The target, a DUF5666 domain-containing protein from a Deltaproteobacteria bacterium: MVKKFLIGWVCLFTSIFTIYPFKAFLQEELKGPFKVEGEVLFTQKGRFILSKEVKVKSLEGKELTIEGLQAARLIKIYLDNQGKIREVIILGWEI

The starting minibinder, 84 residues long: HHHHPGESGWERIKRIMKKILKIQIKINKKHIKENIKNITEIIKDRKKYGLSELTKKALIVEIIQTIINAILIIIQLILLKLLD

The two are predicted to dock like this:
Amino acid sequence: MVKKFLIGWVCLFTSIFTIYPFKAFLQEELKGPFKVEGEVLFTQKGRFILSKEVKVKSLEGKELTIEGLQAARLIKIYLDNQGKIREVIILGWEI
Amino acid sequence: HHHHPGESGWERIKRIMKKILKIQIKINKKHIKENIKNITEIIKDRKKYGLSELTKKALIVEIIQTIINAILIIIQLILLKLLD
């Protein structure tokens, strides 16, 4: 019987999943128009809650204001583990 | 000064593996607490604002991760018993 071999592999397997838990990519591209009211971003695909520490950036990495989202044509959002937006990258602007 | 006389190489490996498993169980218990906190927050926000499809995905991910972390603890406890 290869009991020691099996124990070793199972221990390694559980170690990997403990260090690197399952994590989905919580990101999506959204088309405008966008409206910001308080902590809520209104989009065609629903309402999203903005994290207190949300960062809004251009493609070049320049930090922008939350109010600038209303001028965006296309954005990419990233959610945290609580389903709140932690980062927004503006991919395109309204004319 | 004091050594571990009579401990074989395999017994030393088992002792180290037990130590690691106990640490991993502690980490996974912490992960479960965090998963439950995140689930609670998502559900609370649903009552106020509703949920987008992406936010529903976040909820499902946290539920699945909680189940996985619980299964990992069970497996790790079984491994500890097998190493006795």
């Amino acid at each position: 019987m290869v009991k020691k071999f099996l124990i070793g592999w199972v221990c390694l397997f559980t170690s990997i999943f403990t260090i690197y838990p399952f994590k989905a990519f919580l990101q999506e591209e959204l088309k405008g128009p966008f409206k910001v009211e308080g902590e809520v971003l209104f989009t065609q695909k629903g309402r999203f809650i903005l994290s207190k520490e949300v960062k809004v950036k251009s493609l070049e990495g320049k930090e922008l204001t939350i109010e600038g989202l209303q001028a965006a044509r296309l954005i990419k959002i990233y959610l945290d583990n609580q389903g709140k937006i932690r980062e927004v990258i503006i991919l395109g602007w309204e004319i | 000064h004091h050594h571990h006389p009579g401990e074989s190489g395999w017994e030393r490996i088992k002792r180290i593996m037990k130590k690691i498993l106990k640490i991993q169980i502690k980490i996974n218990k912490k992960h479960i607490k965090e998963n439950i906190k995140n689930i609670t927050e998502i559900i609370k926000d649903r009552k106020k604002y509703g949920l987008s499809e992406l936010t529903k995905k976040a909820l499902i991910v946290e539920i699945i991760q909680t189940i996985i972390n619980a299964i990992l603890i069970i497996i790790q406890l079984i491994l500890l018993k097998l190493l006795d």

The site had two parts. Along a helical stretch, the target presented Ile7, Val10, Cys11, Thr14, Ser15, Phe17 and Thr18. Beyond Pro21 and Phe22 lay a region of strands and loops that included its Leu26, Phe48, Ile49 and Gln82. The binder laid two helices across both parts and brought their connecting loop up to target Phe48.

Every structure and effect described here was computed, with each outcome resting on how a predictive model rated the interface, and none was measured. Each candidate carried several swaps in the binder and was compared with the reference, the best design up to that point.

## Candidate 1

With Leu21Ala, Gln24Leu and Tyr49Ser, the binder scored below the starting design. No reliable pose emerged, so only the old contacts offered clues. In the first helix, Leu21 had rested on target Cys11, Gln24 had hydrogen-bonded to target Ser15, and Tyr49 to target Glu39. Alanine and serine have less reach, and a leucine side chain cannot hydrogen-bond.

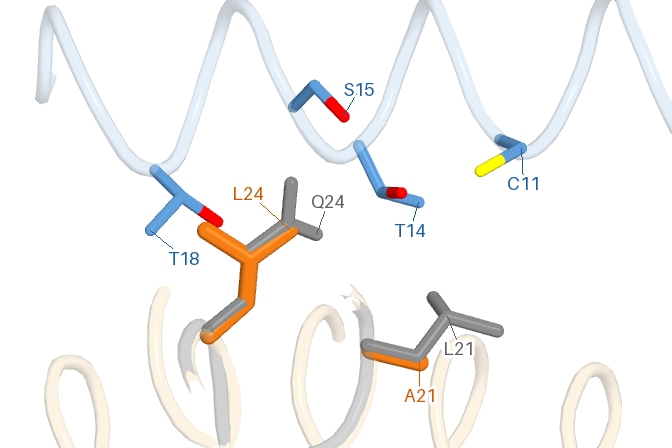
Gln24Leu and Leu21Ala, overlaid on the earlier pose near target Cys11, Ser15 and Thr18, with old side chains gray, new ones orange and target residues blue. Throughout, dashed lines are the polar contacts of just the one model drawn; some don't hold up in repeat predictions, and the text doesn't count them.

## Candidate 2

Gln24Glu, Leu54Arg and Gln65Thr underperformed in silico, and the placement was uncertain. Leu54, early in the second helix, had nestled among target Leu26, Phe48, Ile77 and Leu79, probably an awkward setting for a charge. Threonine may also have been too short to keep Gln65's hydrogen bond to the backbone of target Phe22.

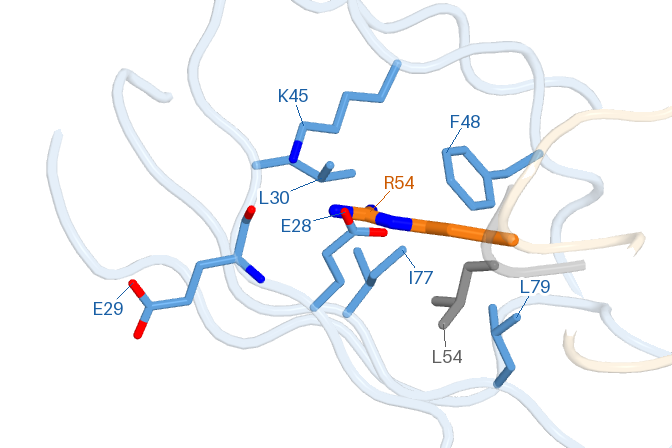
Leu54Arg, overlaid on the earlier pose near target Phe48, Ile77 and Leu79.

## Candidate 3

Ile42Leu, Tyr49Val and Leu54Tyr were predicted to destabilize the complex, with no dependable pose. Ile42 had leaned on target Gln82, and leucine was a modest change. Valine, however, lacked the hydroxyl that had reached target Glu39, and tyrosine may have crowded Leu54's hydrophobic patch.

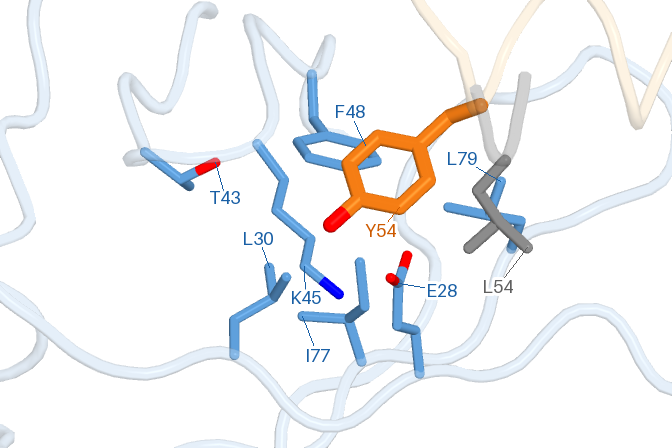
Leu54Tyr, overlaid on the earlier pose near target Phe48, Ile77 and Leu79.

## Candidate 4

Glu62Lys, Leu72Val and Ile75His scored far below the reference, and the model could not settle on an arrangement. Glu62 had only grazed target Asn81, but Leu72 and Ile75 had covered target Thr14, with Leu72 also reaching Phe17. A shorter side chain and a more polar one plausibly spoiled that helix-to-helix packing.

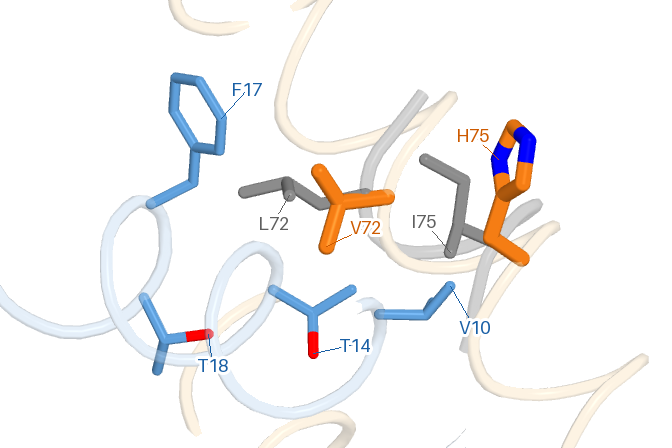
Leu72Val and Ile75His beside target Thr14 and Phe17.

## Candidate 5

The combination of Asn28Ser, Leu54Arg and Thr55Met underperformed in silico, without a trustworthy pose. Asn28 had hydrogen-bonded to target Thr18, which serine might not reach. Arginine again replaced a well-packed leucine, while methionine added bulk where Thr55 had brushed target Phe48.

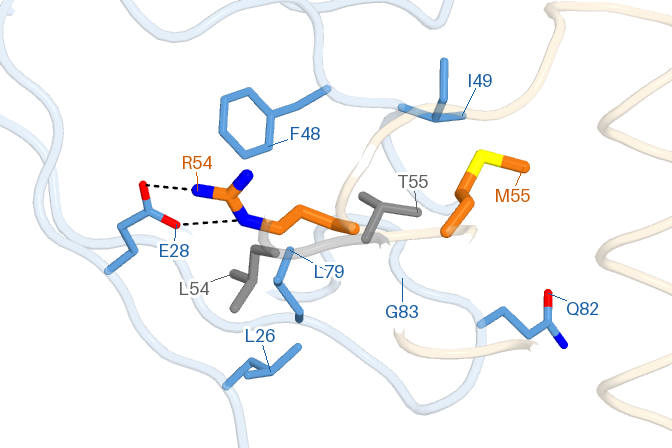
Leu54Arg and Thr55Met near target Leu26, Phe48 and Leu79.

## Candidate 6

Asn35His, Glu41Lys and Gln65Gly scored far above the starting design, and this became the reference. The swapped residues did little to explain it. His35 and Gly65 only skimmed target Phe22, so Gln65's hydrogen bond was gone. Lys41 still lay against target Gln82 but traded a salt bridge with target Lys84 for a nearby like charge.

Elsewhere, binder His31 now met target Pro21, the loop's Leu51 settled on target Arg47 and Phe48, and Leu54 left target Leu26, Gln27 and Leu79. That reseating may have been the benefit, though no single swap could be credited.

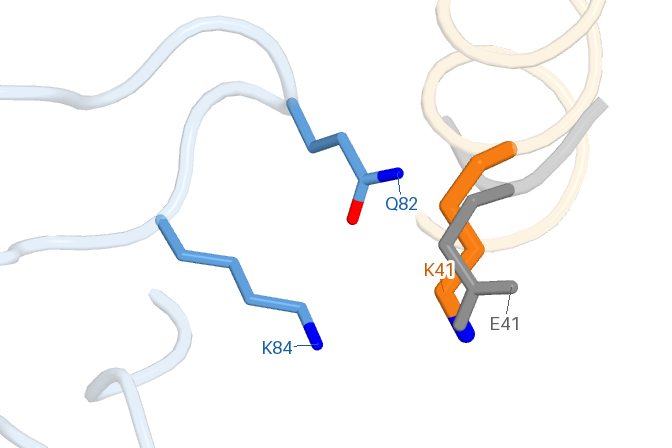
Glu41Lys beside target Gln82 and Lys84.

## Candidate 7

Thr55Ser, Glu62Gln and Asn69His underperformed by a wide margin in silico. Gln62 and His69 gained hydrogen bonds to the target backbone at Asn81 and Phe22, respectively. But serine, lacking threonine's methyl group, came off target Phe48, and binder Ser52 and Leu54 lost their hold on target Lys45. The losses around the loop may have outweighed the new bonds.

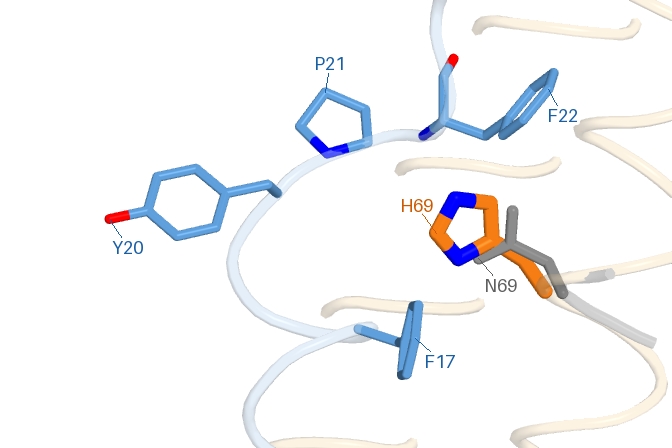
Asn69His near target Pro21 and Phe22.

## Candidate 8

Met17Leu, Lys41Glu and Ile42Met were predicted to destabilize the complex substantially. Met17 had spanned target Ile7 and Cys11, whereas the shorter leucine reached only Cys11. Positions 41 and 42 stayed on target Gln82, but glutamate did not recover its salt bridge. Binder Leu51 also left the target strand from Arg47 to Ile49, suggesting that the earlier reseating had come undone.

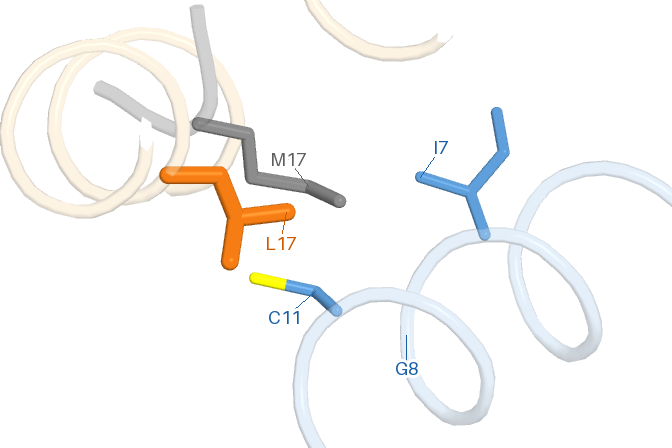
Met17Leu near target Ile7 and Cys11.

## Candidate 9

Lys41Leu, Leu51Tyr and Leu72Phe together scored well below the reference, and no convincing pose formed. Position 41, beside target Gln82, lost its charge. Aromatic rings replaced leucines that had fitted against the target's Arg47 strand and its Thr14 and Phe17, and either ring may have been too bulky.

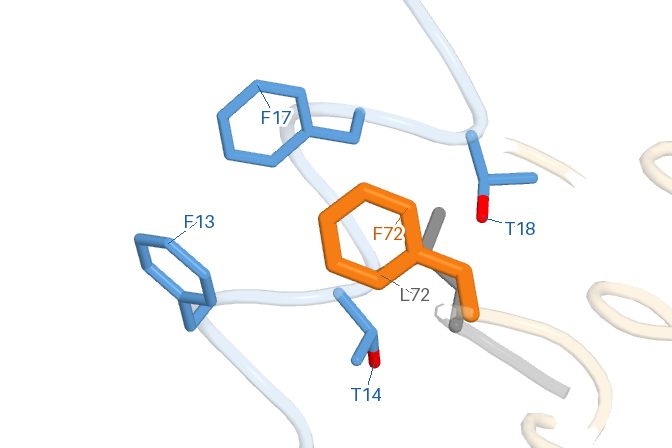
Leu72Phe near target Thr14 and Phe17.

## Candidate 10

Ile13Ala, Gln24Asn and Glu62Gln outperformed the reference in silico and were carried forward. Position 13 made no lasting target contact before or after. The shorter amide at 24 kept its hydrogen bond to target Ser15 and its packing on Thr18, while giving up a bond to Thr14. The neutral Gln62 sat more closely against target Asn81 than glutamate had. That may have helped, although the same swap had been part of candidate 7.

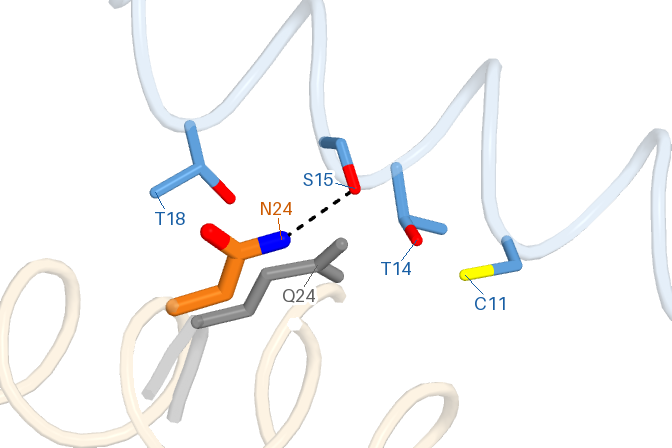
Gln24Asn near target Thr14, Ser15 and Thr18.

## Candidate 11

Ile27Trp, Lys41Gln and Ala58Thr scored below the new reference. Tryptophan, despite its size, made less contact with target Thr18 than isoleucine had. Gln41 remained on target Gln82, and Thr58 added packing along target Asn81 to Gly83. Binder Leu51 again lost its strand contacts, so the added bulk may have shifted the binder.

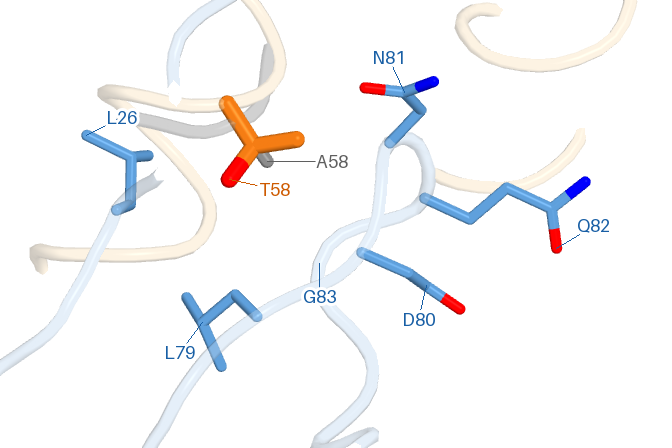
Ala58Thr near target Asn81, Gln82 and Gly83.

## Candidate 12

Asn24Leu, Lys41Glu and Val61Ile were predicted to destabilize the complex. Leucine still covered target Ser15 and Thr18 but could not hydrogen-bond. Glu41 stayed against target Gln82, and Ile61, like valine, against target Ala24 and Leu26. In the binder's loop, Leu51 slipped off target Phe48 and Ser52 off Lys45 and Gly46, which may have added to the cost.

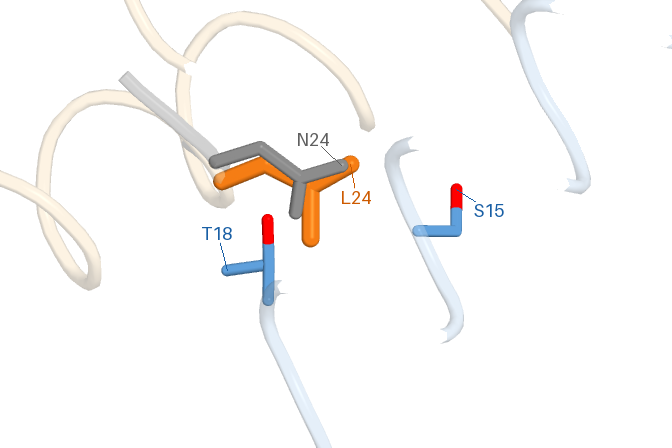
Asn24Leu beside target Ser15 and Thr18.

## Candidate 13

With Leu51Asp, Ser52Asp and Ile64Leu, the candidate scored far below the reference. Leu64 preserved the contact with target Phe22, pointing to the loop as the likelier cause. Asp51 lost all of leucine's packing, and Asp52 lost serine's hydrogen bonds to the backbone of target Lys45 and Arg47. Those basic residues might have seemed inviting for aspartate, yet neither swap produced a salt bridge.

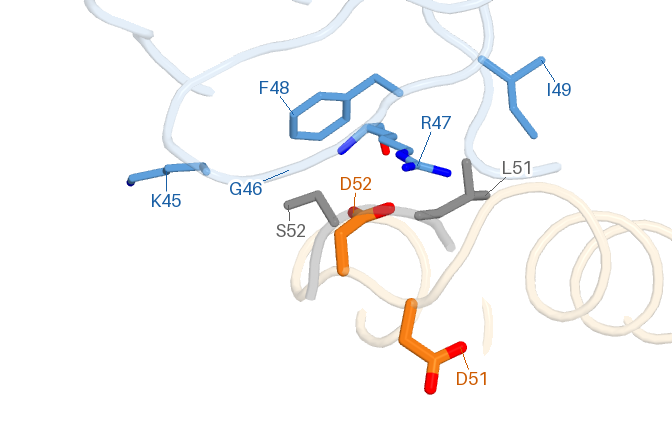
Leu51Asp and Ser52Asp beside target Lys45 through Ile49.

## Candidate 14

Ile42Pro, Gly65Pro and Leu79Phe underperformed heavily in silico, leaving the pose unresolved. Proline lacks the backbone hydrogen that a helix needs, and one landed in each binder helix. Phenylalanine may also have overfilled the spot where binder Leu79 had met target Ile7, Val10 and Cys11.

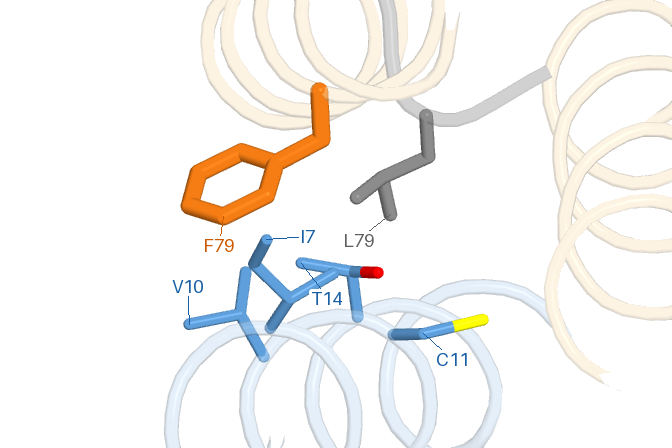
Leu79Phe near target Ile7, Val10 and Cys11.

## Candidate 15

Ser52Asn, Glu53Asp and Gln76Tyr were predicted to destabilize the complex markedly. Gln76 had hydrogen-bonded to target Thr18, and tyrosine added bonds to target Thr14 and the backbone of Ser15. However, Asn52 lost serine's bond to target Lys45, and Asp53 lost a faint contact with it. Binder Leu51 left target Phe48, and Met17 left target Ile7. Extra hydrogen bonds apparently could not compensate.

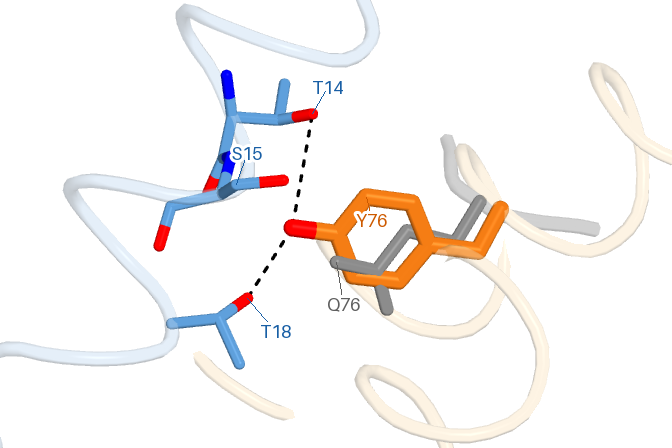
Gln76Tyr beside target Thr14, Ser15 and Thr18.

## Candidate 16

Leu54Ile, Ala58Ser and Ile75Ser scored about level with the reference, which was kept. Isoleucine retained leucine's contacts with target Glu28, Lys45 and Phe48, and position 58 remained peripheral. Ser75 gave up most of the packing on target Thr14, while binder Lys57 picked up target Leu26. Either these changes mattered little or they offset one another.

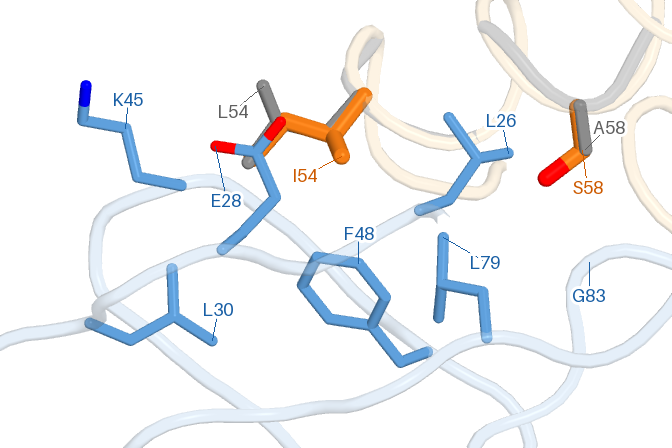
Leu54Ile and Ala58Ser near target Leu26, Glu28, Lys45 and Phe48.

## Candidate 17

Asp45Gln, Thr55Asp and Leu79Val scored far below the reference, and the binder could not be placed with confidence. Asp45 had rested on target Ile49. The new aspartate put a charge where Thr55 had met target Phe48, and valine probably fell short of the hydrophobic patch around target Ile7.

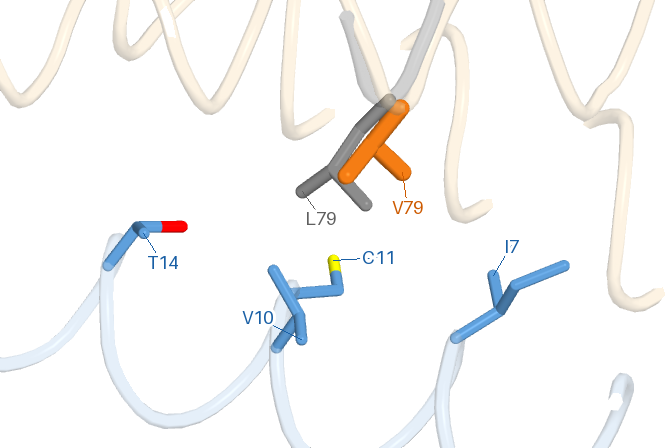
Leu79Val near target Ile7, Val10 and Cys11.

## Candidate 18

Gly50Ile, Leu54Ile and Gln62His underperformed sharply in silico. His62 stayed on target Asn81 and bonded to its backbone, but Ile54 lost leucine's packing, and binder Tyr49 and Leu51 let go of target Arg47. Since Leu54Ile had been tolerated in candidate 16, suspicion fell on position 50. Glycine can adopt backbone angles that isoleucine resists, and the loop may have needed them.

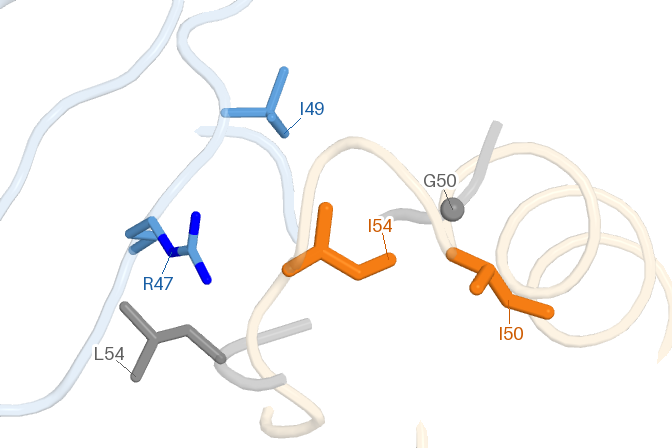
Leu54Ile and Gly50Ile near target Arg47 and Ile49, with the old binder overlaid on the new pose.

## What the predictions favored

Candidate 10 was the best overall. It scored far above the start, had a confidently predicted interface, and carried Ile13Ala, Gln24Asn, Asn35His, Glu41Lys, Glu62Gln and Gln65Gly.

Its sequence: HHHHPGESGWERAKRIMKKILKINIKINKKHIKEHIKNITKIIKDRKKYGLSELTKKALIVQIIGTIINAILIIIQLILLKLLD

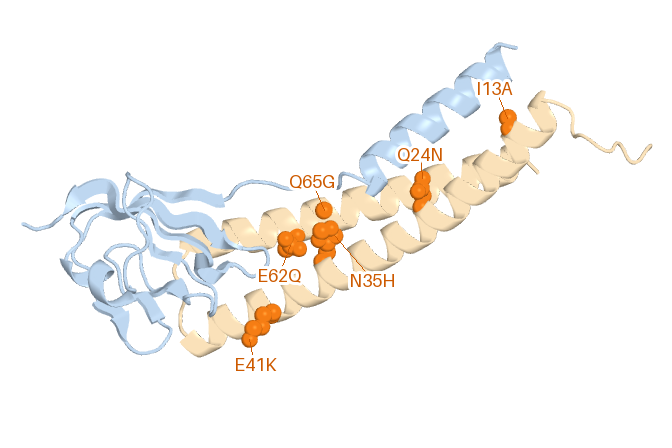
The final complex, with the target pale blue, the binder pale orange and side chains differing from the start as orange spheres.

Because swaps came in groups, each preference remained an inference. Against the target's helix, the predictions favored flexible or medium-sized hydrophobic side chains: binder Met17, Leu21 and Leu79 over target Ile7, Val10 and Cys11, and binder Leu72 over target Thr14 and Phe17. Target Ser15 and Thr18 suited amides, supplied by binder Asn24, Asn28 and Gln76.

At the target's strands, they favored a closely seated loop, with binder Tyr49 bonding to target Glu39, glycine at 50, leucine at 51 and a small serine at 52 reaching the target backbone. Target Phe48 suited binder Thr55 and either leucine or isoleucine at 54. Near target Asn81 and Gln82, the best design used Gln62 and Lys41, with no need for a salt bridge to target Lys84.

The predictions argued against helix prolines, aromatic rings in place of well-fitted leucines, acidic residues facing the target's Arg47 to Ile49 strand, and new contacts gained at the cost of unseating the loop.